User: The target is EspC, an excreted virulence factor of the type VII (ESX) secretion system from Amycolatopsis, and the binder is a nanobody.

Target sequence: MSDIEVALEALRSDAGTWDLAADNLNQARGIVAPLELGPREVMSYAAARGFDRRYNDMRAKLDSLLAQGAENFRGIAGSLLNGAAIYEQAEADHASHLGKLDGH

Starting nanobody: QVQLVEYGGGSVQAGGYLRLSCVASGSTDSIVLTGWYRQAPGKERELVASILRSGYTNYADSVKGRFTISRDNAKNTVYLQMNSLKPEDTAVYYCAAIGLGEHKGTYWGQGTQVTVSS

Here is the predicted structure of the unmutated complex.
Amino acid sequence: MSDIEVALEALRSDAGTWDLAADNLNQARGIVAPLELGPREVMSYAAARGFDRRYNDMRAKLDSLLAQGAENFRGIAGSLLNGAAIYEQAEADHASHLGKLDGH
Amino acid sequence: QVQLVEYGGGSVQAGGYLRLSCVASGSTDSIVLTGWYRQAPGKERELVASILRSGYTNYADSVKGRFTISRDNAKNTVYLQMNSLKPEDTAVYYCAAIGLGEHKGTYWGQGTQVTVSS
């Protein structure tokens, strides 16, 4: 396997890893989303109004951070895959035209 | 093995629209990205839009807001809706799919000509 083929395989594998990591972050969002506390889930009424508000705000921030991370990981995966595809096409075209002039 | 066939190219006037289709067949379960790329005469092939298996989309800056990539998994088809077409969008448009694992690599379609006249 050529050095270029090894590098292209590594880029695709790395992209798959980033995309899987994004899946994992979104899976964690599925765990966090239903954990919102309502008034009945807290024992002391006075404490619950302060605690449930702070808890739910933290939960919402965590969900937002997980979503942002997943989006960023998808972007990295896409950039790696698109870059590999363009590079591979250019290398295949260059190799195909060795010994002749490039056409347009 | 993955085969791609593009449909929908043609000639339109500036300001017009076209919808390209890319139909995939074969071992499509391993595809992690499908995209549209274009190549104008004398220029390098460039990304236009891509969609990951997850649904995440990416667009070239030159087409943002005018082009939309979408996918119909039941038909193994990826679409490119091209609105507000400009003469500089004239190119051969290629569909590509990228697979991992056993069917790793990039698979290209044959290309479809899009011509936008002023």

Where do they meet?

Advisor: On a helical surface, where the nanobody's CDR loops and framework reach target residues Glu9, Arg12 and a stretch from Glu71 to Gln89. Numbering is sequential along each chain, not by an antibody scheme. All structures and effects on binding here are computed predictions, not measurements.

User: Does the binder mutation p.Ser50Thr help or hurt?

Advisor: It is predicted to hurt badly, so the starting design remains the reference, our best so far. Ser50 in CDR2 hydrogen-bonds to target Asn82. Threonine keeps a hydroxyl and adds a methyl, but this design cannot be placed reliably on the target, so contacts cannot explain the drop.

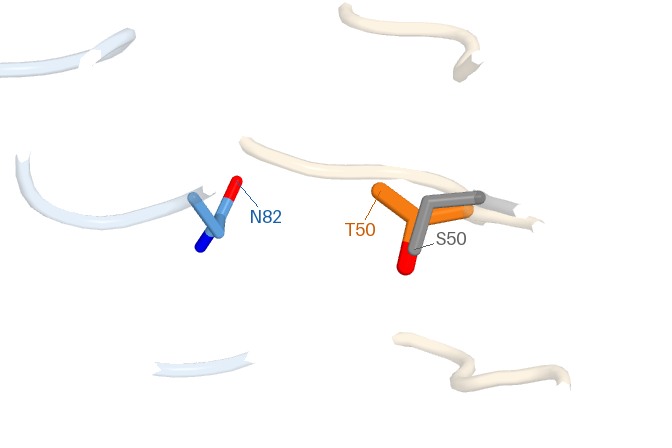
Close-up of p.Ser50Thr with target Asn82, showing the old side chain in gray, the new in orange and the target residue in blue. Dashes in these pictures mark polar contacts in a single prediction; the text follows the consensus of the predictions, so the two can differ.

User: Is p.Gly105Leu worse at binding than the reference?

Advisor: Yes, far worse in the prediction, and it is dropped. Gly105 in CDR3 only grazes target Arg12. Leucine adds bulk and limits backbone freedom, but no trustworthy arrangement of the complex emerges, leaving the cause open.

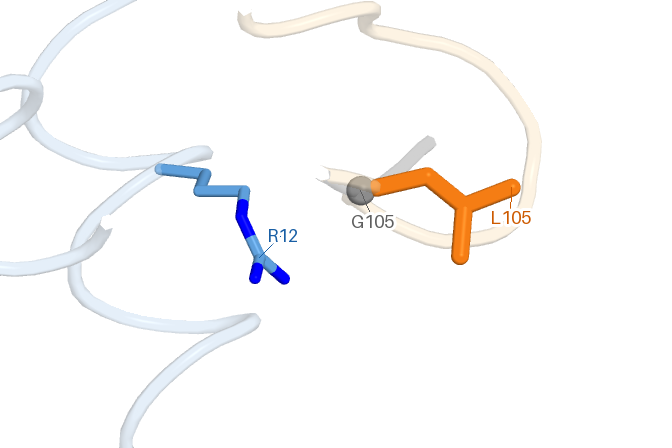
The p.Gly105Leu variant laid onto the earlier design's pose, with target Arg12.

User: If we swap in p.Leu100Gln, does the binder hold on any differently?

Advisor: Not really; the predicted hold is similar, and the reference stays. Leu100 in CDR3 rests against target Arg12, whereas glutamine finds no lasting partner. Binder Ser54 also loses its hydrogen bond to target Arg74, which suggests that neither contact is essential.

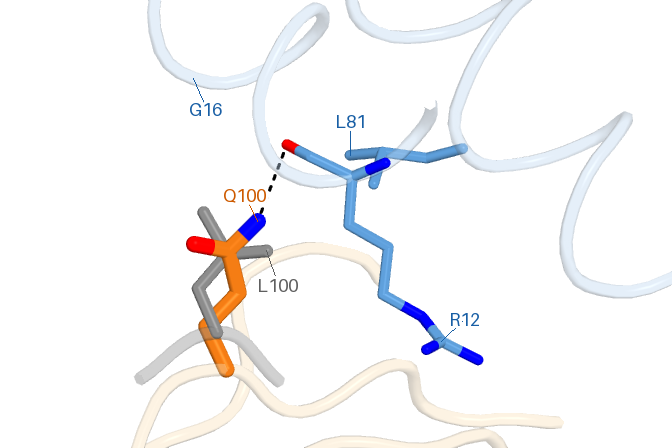
Close-up of p.Leu100Gln with target Arg12, Gly16 and Leu81.

User: Describe the predicted binding consequence of p.Val32Ile.

Advisor: Improvement. This design becomes the reference. Both side chains at this CDR1 position lie against target Leu81, and the larger isoleucine may fill the space better. The gain comes even though binder Ile98 leaves target Ala85 and binder Lys104 loses its salt bridge to target Glu9.

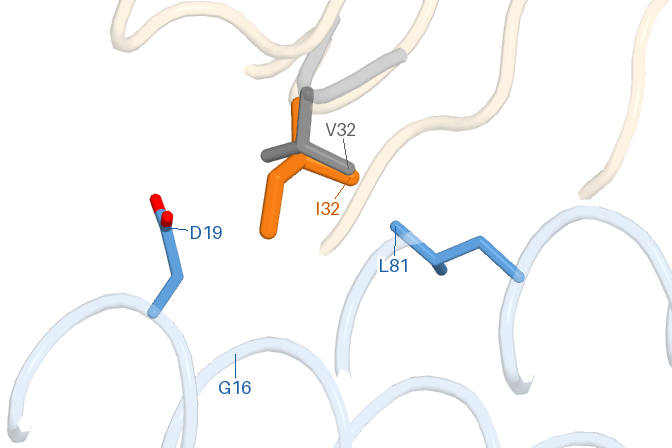
Close-up of p.Val32Ile with target Gly16, Asp19 and Leu81.

User: I wonder how p.Asn58Gln affects recognition of the target.

Advisor: Predicted recognition improves, and Gln58 joins Ile32 in the reference. Asn58 in CDR2 only brushes target Asn82. Glutamine hydrogen-bonds to the target's Gly75 backbone and to Ser79, and lies over Gly78. Its extra methylene probably brings the amide within reach of a patch where glycines leave the helix backbone exposed. Binder Lys104 also regains its salt bridge.

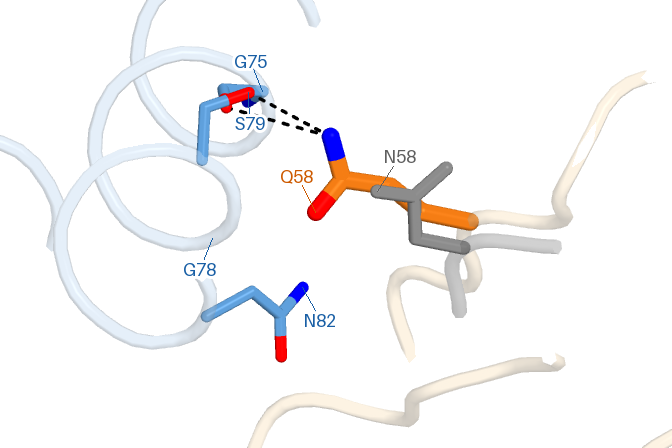
Close-up of p.Asn58Gln with target Gly75, Gly78, Ser79 and Asn82.

User: Does p.Gly105Pro help or hurt?

Advisor: Neither, by prediction, so the reference keeps glycine. Where glycine skims target Arg12, proline sits against target Glu9. The binder also adopts a different pose, so this is more than a local exchange of contacts.

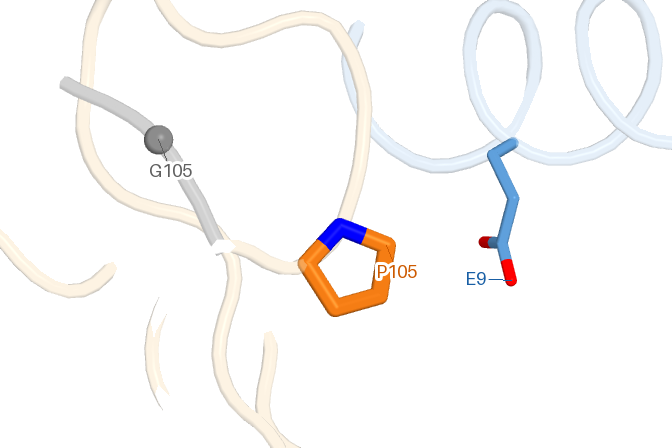
Close-up of p.Gly105Pro with target Glu9, the old binder laid onto the new pose.

User: Is p.Ile32Gln worse at binding than the reference?

Advisor: No, they are predicted to be comparable, and Ile32 stays. In the current reference it touches target Asp19 and Leu81. Glutamine keeps the Leu81 contact and hydrogen-bonds to Asp19, so a polar tip seems acceptable here. Binder Leu33 gains contact with target Gly78 and Asn82, while binder Ile98 trades target Arg12 for Ala85.

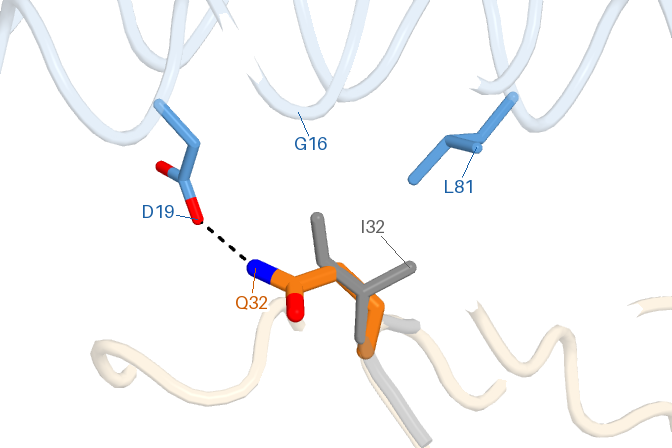
Close-up of p.Ile32Gln with target Gly16, Asp19 and Leu81.

User: With p.Ser50Tyr swapped in, does the binder's hold change?

Advisor: Not really; the modelled hold is much the same, and serine stays. Tyrosine gives up the hydrogen bond to target Asn82 and settles on target Gly78, while binder Tyr37 gains packing against Asn82. Binder Gln58 loses its contacts with target Gly75, Gly78 and Ser79, so the two side chains may compete for one patch. Because a large ring is tolerated, bulk alone is unlikely to explain the threonine result.

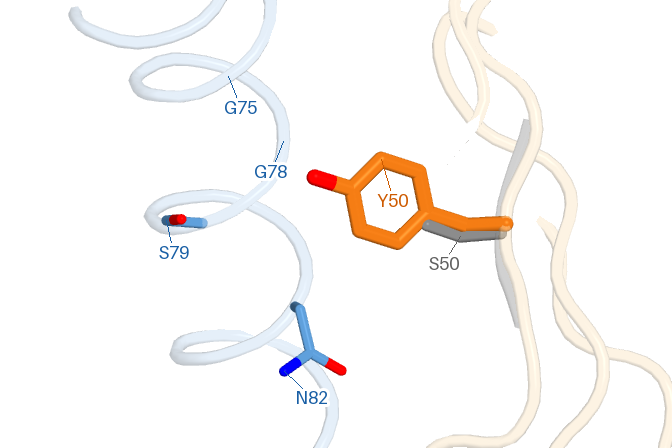
Close-up of p.Ser50Tyr with target Gly75, Gly78, Ser79 and Asn82.

User: What is the expected consequence of p.Gln58Arg for binding?

Advisor: Decline. The reference keeps Gln58. Arginine preserves the hydrogen bonds to the target's Gly75 backbone and Ser79, but leans on Ser79 instead of Gly78, and the salt bridge from binder Lys104 to target Glu9 disappears. The shorter, neutral glutamine may fit this flat patch more closely.

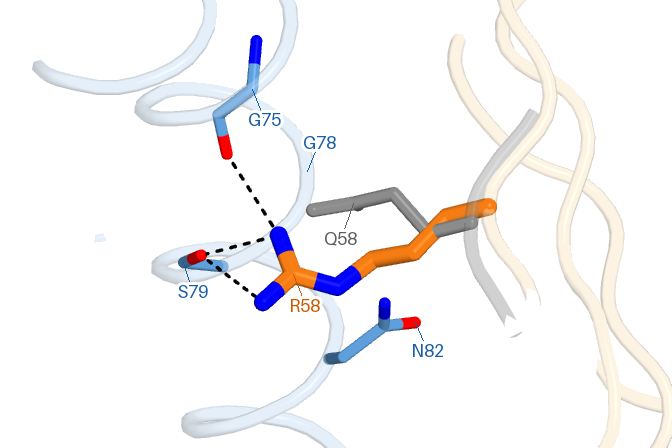
Close-up of p.Gln58Arg with target Gly75, Gly78, Ser79 and Asn82.

User: Can you help me understand what p.Ile98Val does to recognition?

Advisor: Computed recognition looks essentially the same, so the reference stands. Ile98 in CDR3 touches target Arg12 and Leu81, while valine, a carbon smaller, reaches only Arg12. Binder Ile32 and Leu33 still cover Leu81, which may make the loss easy to absorb.

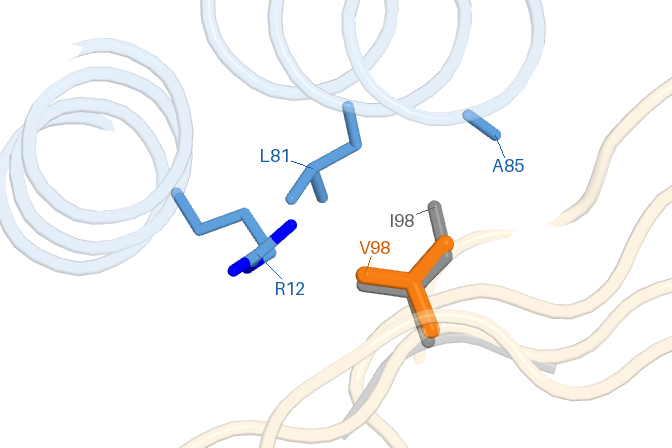
Close-up of p.Ile98Val with target Arg12, Leu81 and Ala85.

User: Does p.Leu100Tyr help or hurt?

Advisor: It hurts predicted binding, and leucine stays. Leucine's packing against target Arg12 gives way to glancing contact with Arg12 and Ser13. Glutamine loses that packing without penalty, so the likelier problem is accommodating a large, rigid ring.

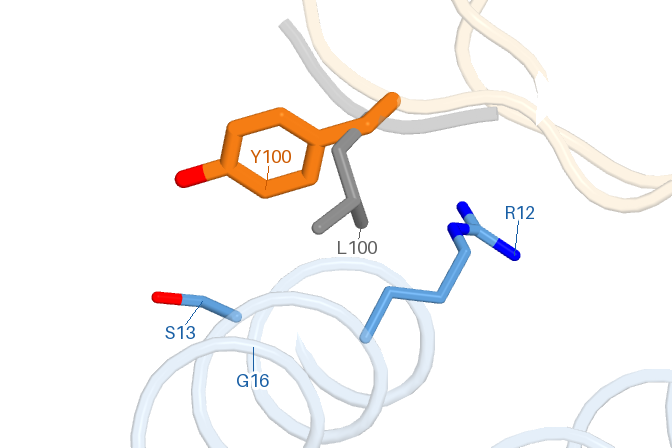
Close-up of p.Leu100Tyr with target Arg12, Ser13 and Gly16.

User: Is p.Leu52Asp a worse binder than the reference?

Advisor: Yes, it is predicted to be far worse, and it is discarded. Leu52 in CDR2 lies against target Arg74. Aspartate might seem a natural partner for arginine, but it loses that contact and sits near the target's negatively charged Asp19. Repulsion and lost nonpolar packing probably both contribute. Elsewhere, binder Ile98 leaves target Arg12, and binder Trp108 gains a hydrogen bond to target Gln89.

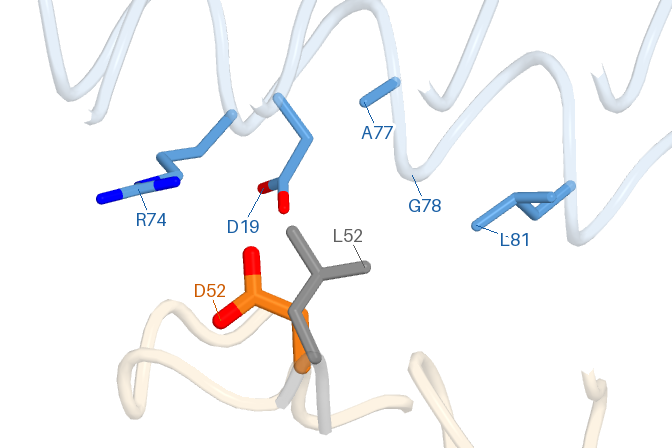
Close-up of p.Leu52Asp with target Asp19, Arg74, Ala77, Gly78 and Leu81.

User: If we swap in p.Lys104Asn, does the binder hold on differently?

Advisor: Yes, it is predicted to hold on better, and this design becomes the reference. Lys104 in CDR3 touches target Glu9 and forms a salt bridge with it. Asparagine nestles against target Glu9 and Arg12 and hydrogen-bonds to the Glu9 backbone, Arg12 and Ser13. A neutral amide both donates and accepts hydrogen bonds, which may suit this patch of mixed charge better than lysine does.

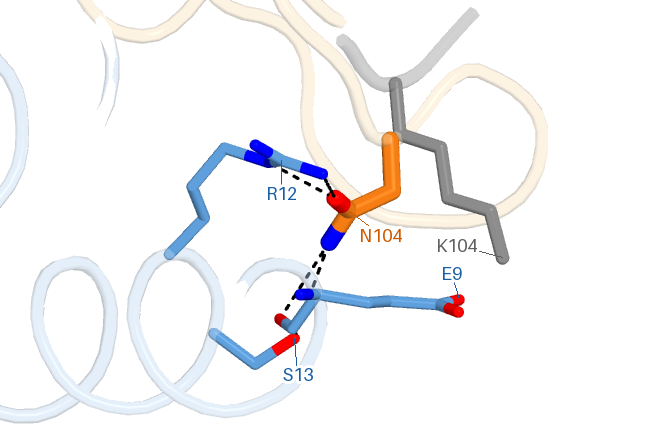
Close-up of p.Lys104Asn with target Glu9, Arg12 and Ser13.

User: Give me a verdict on the computed effect of p.Leu100Phe on binding.

Advisor: Decline. Leucine stays in the reference. It rests on target Arg12, whereas phenylalanine makes no persistent target contact, and binder Asn104 loses its hydrogen bond to target Ser13. Together with tyrosine, this suggests that an aromatic ring fits poorly here, with or without a hydroxyl.

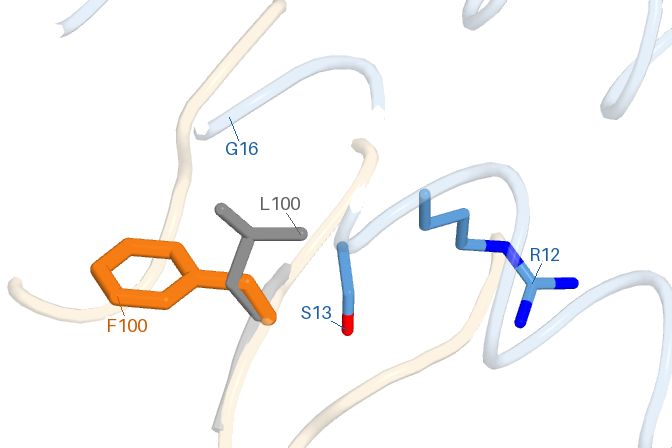
Close-up of p.Leu100Phe with target Arg12, Ser13 and Gly16.

User: I wonder what p.Ile32Leu means for recognition.

Advisor: Predicted recognition is essentially unchanged, and isoleucine stays. In this reference Ile32 contacts target Leu81; leucine does too, and adds target Asp19. Isoleucine, leucine and glutamine all fare similarly, so being larger than valine may matter more than exact shape.

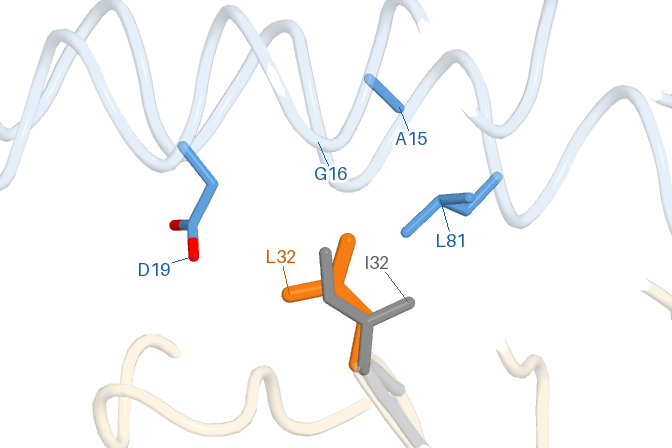
Close-up of p.Ile32Leu with target Ala15, Gly16, Asp19 and Leu81.

User: On the current reference, does p.Gly105Leu help or hurt?

Advisor: Neither, as modelled, so glycine stays. Both residues only graze target Arg12, although binder Asn104 gains a backbone hydrogen bond to it. The same mutation fares far worse in the starting design, so its effect appears to depend on context. The backgrounds differ at positions 32, 58 and 104, and none can be singled out as the cause.

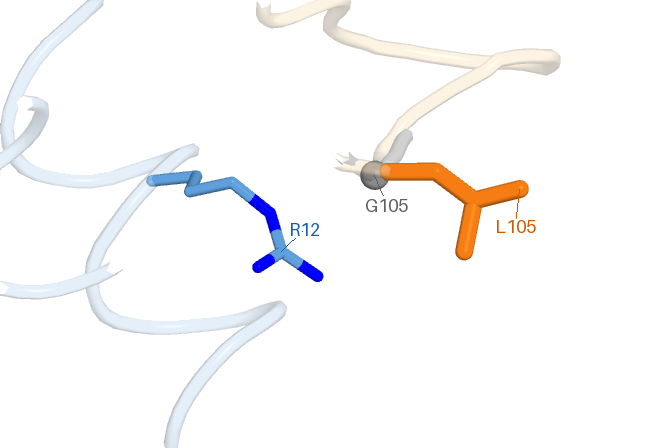
Close-up of p.Gly105Leu with target Arg12.

User: Which design is best overall?

Advisor: The one carrying p.Val32Ile, p.Asn58Gln and p.Lys104Asn. It is predicted to bind far better than the start, with moderate confidence in the modelled interface.

Final sequence: QVQLVEYGGGSVQAGGYLRLSCVASGSTDSIILTGWYRQAPGKERELVASILRSGYTQYADSVKGRFTISRDNAKNTVYLQMNSLKPEDTAVYYCAAIGLGEHNGTYWGQGTQVTVSS

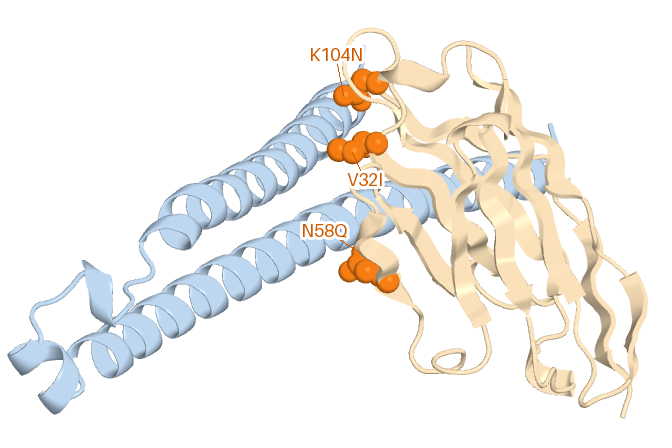
The whole final complex, with the target pale blue, the binder pale orange and side chains that differ from the start as orange spheres.

User: What does this target want from a binder?

Advisor: The predictions favor neutral amides at the polar patches: binder Gln58 for target Gly75, Gly78 and Ser79, and binder Asn104 for target Glu9, Arg12 and Ser13. They also favor a medium-sized side chain such as isoleucine at binder position 32 against target Leu81, and nonpolar Leu52 against target Arg74.

The binder's Leu33, Tyr37, Arg45, Leu47, Ser54, Tyr56, Thr106 and Trp108 line the target from Glu71 to Gln89, though no mutation tests them. Binder position 98 accepts isoleucine or valine, and nothing tried improves on Ser50 or Gly105.

In the binder, the predictions argue against aspartate at 52, aromatic rings at 100, arginine at 58 and, at least in the starting background, threonine at 50 or leucine at 105.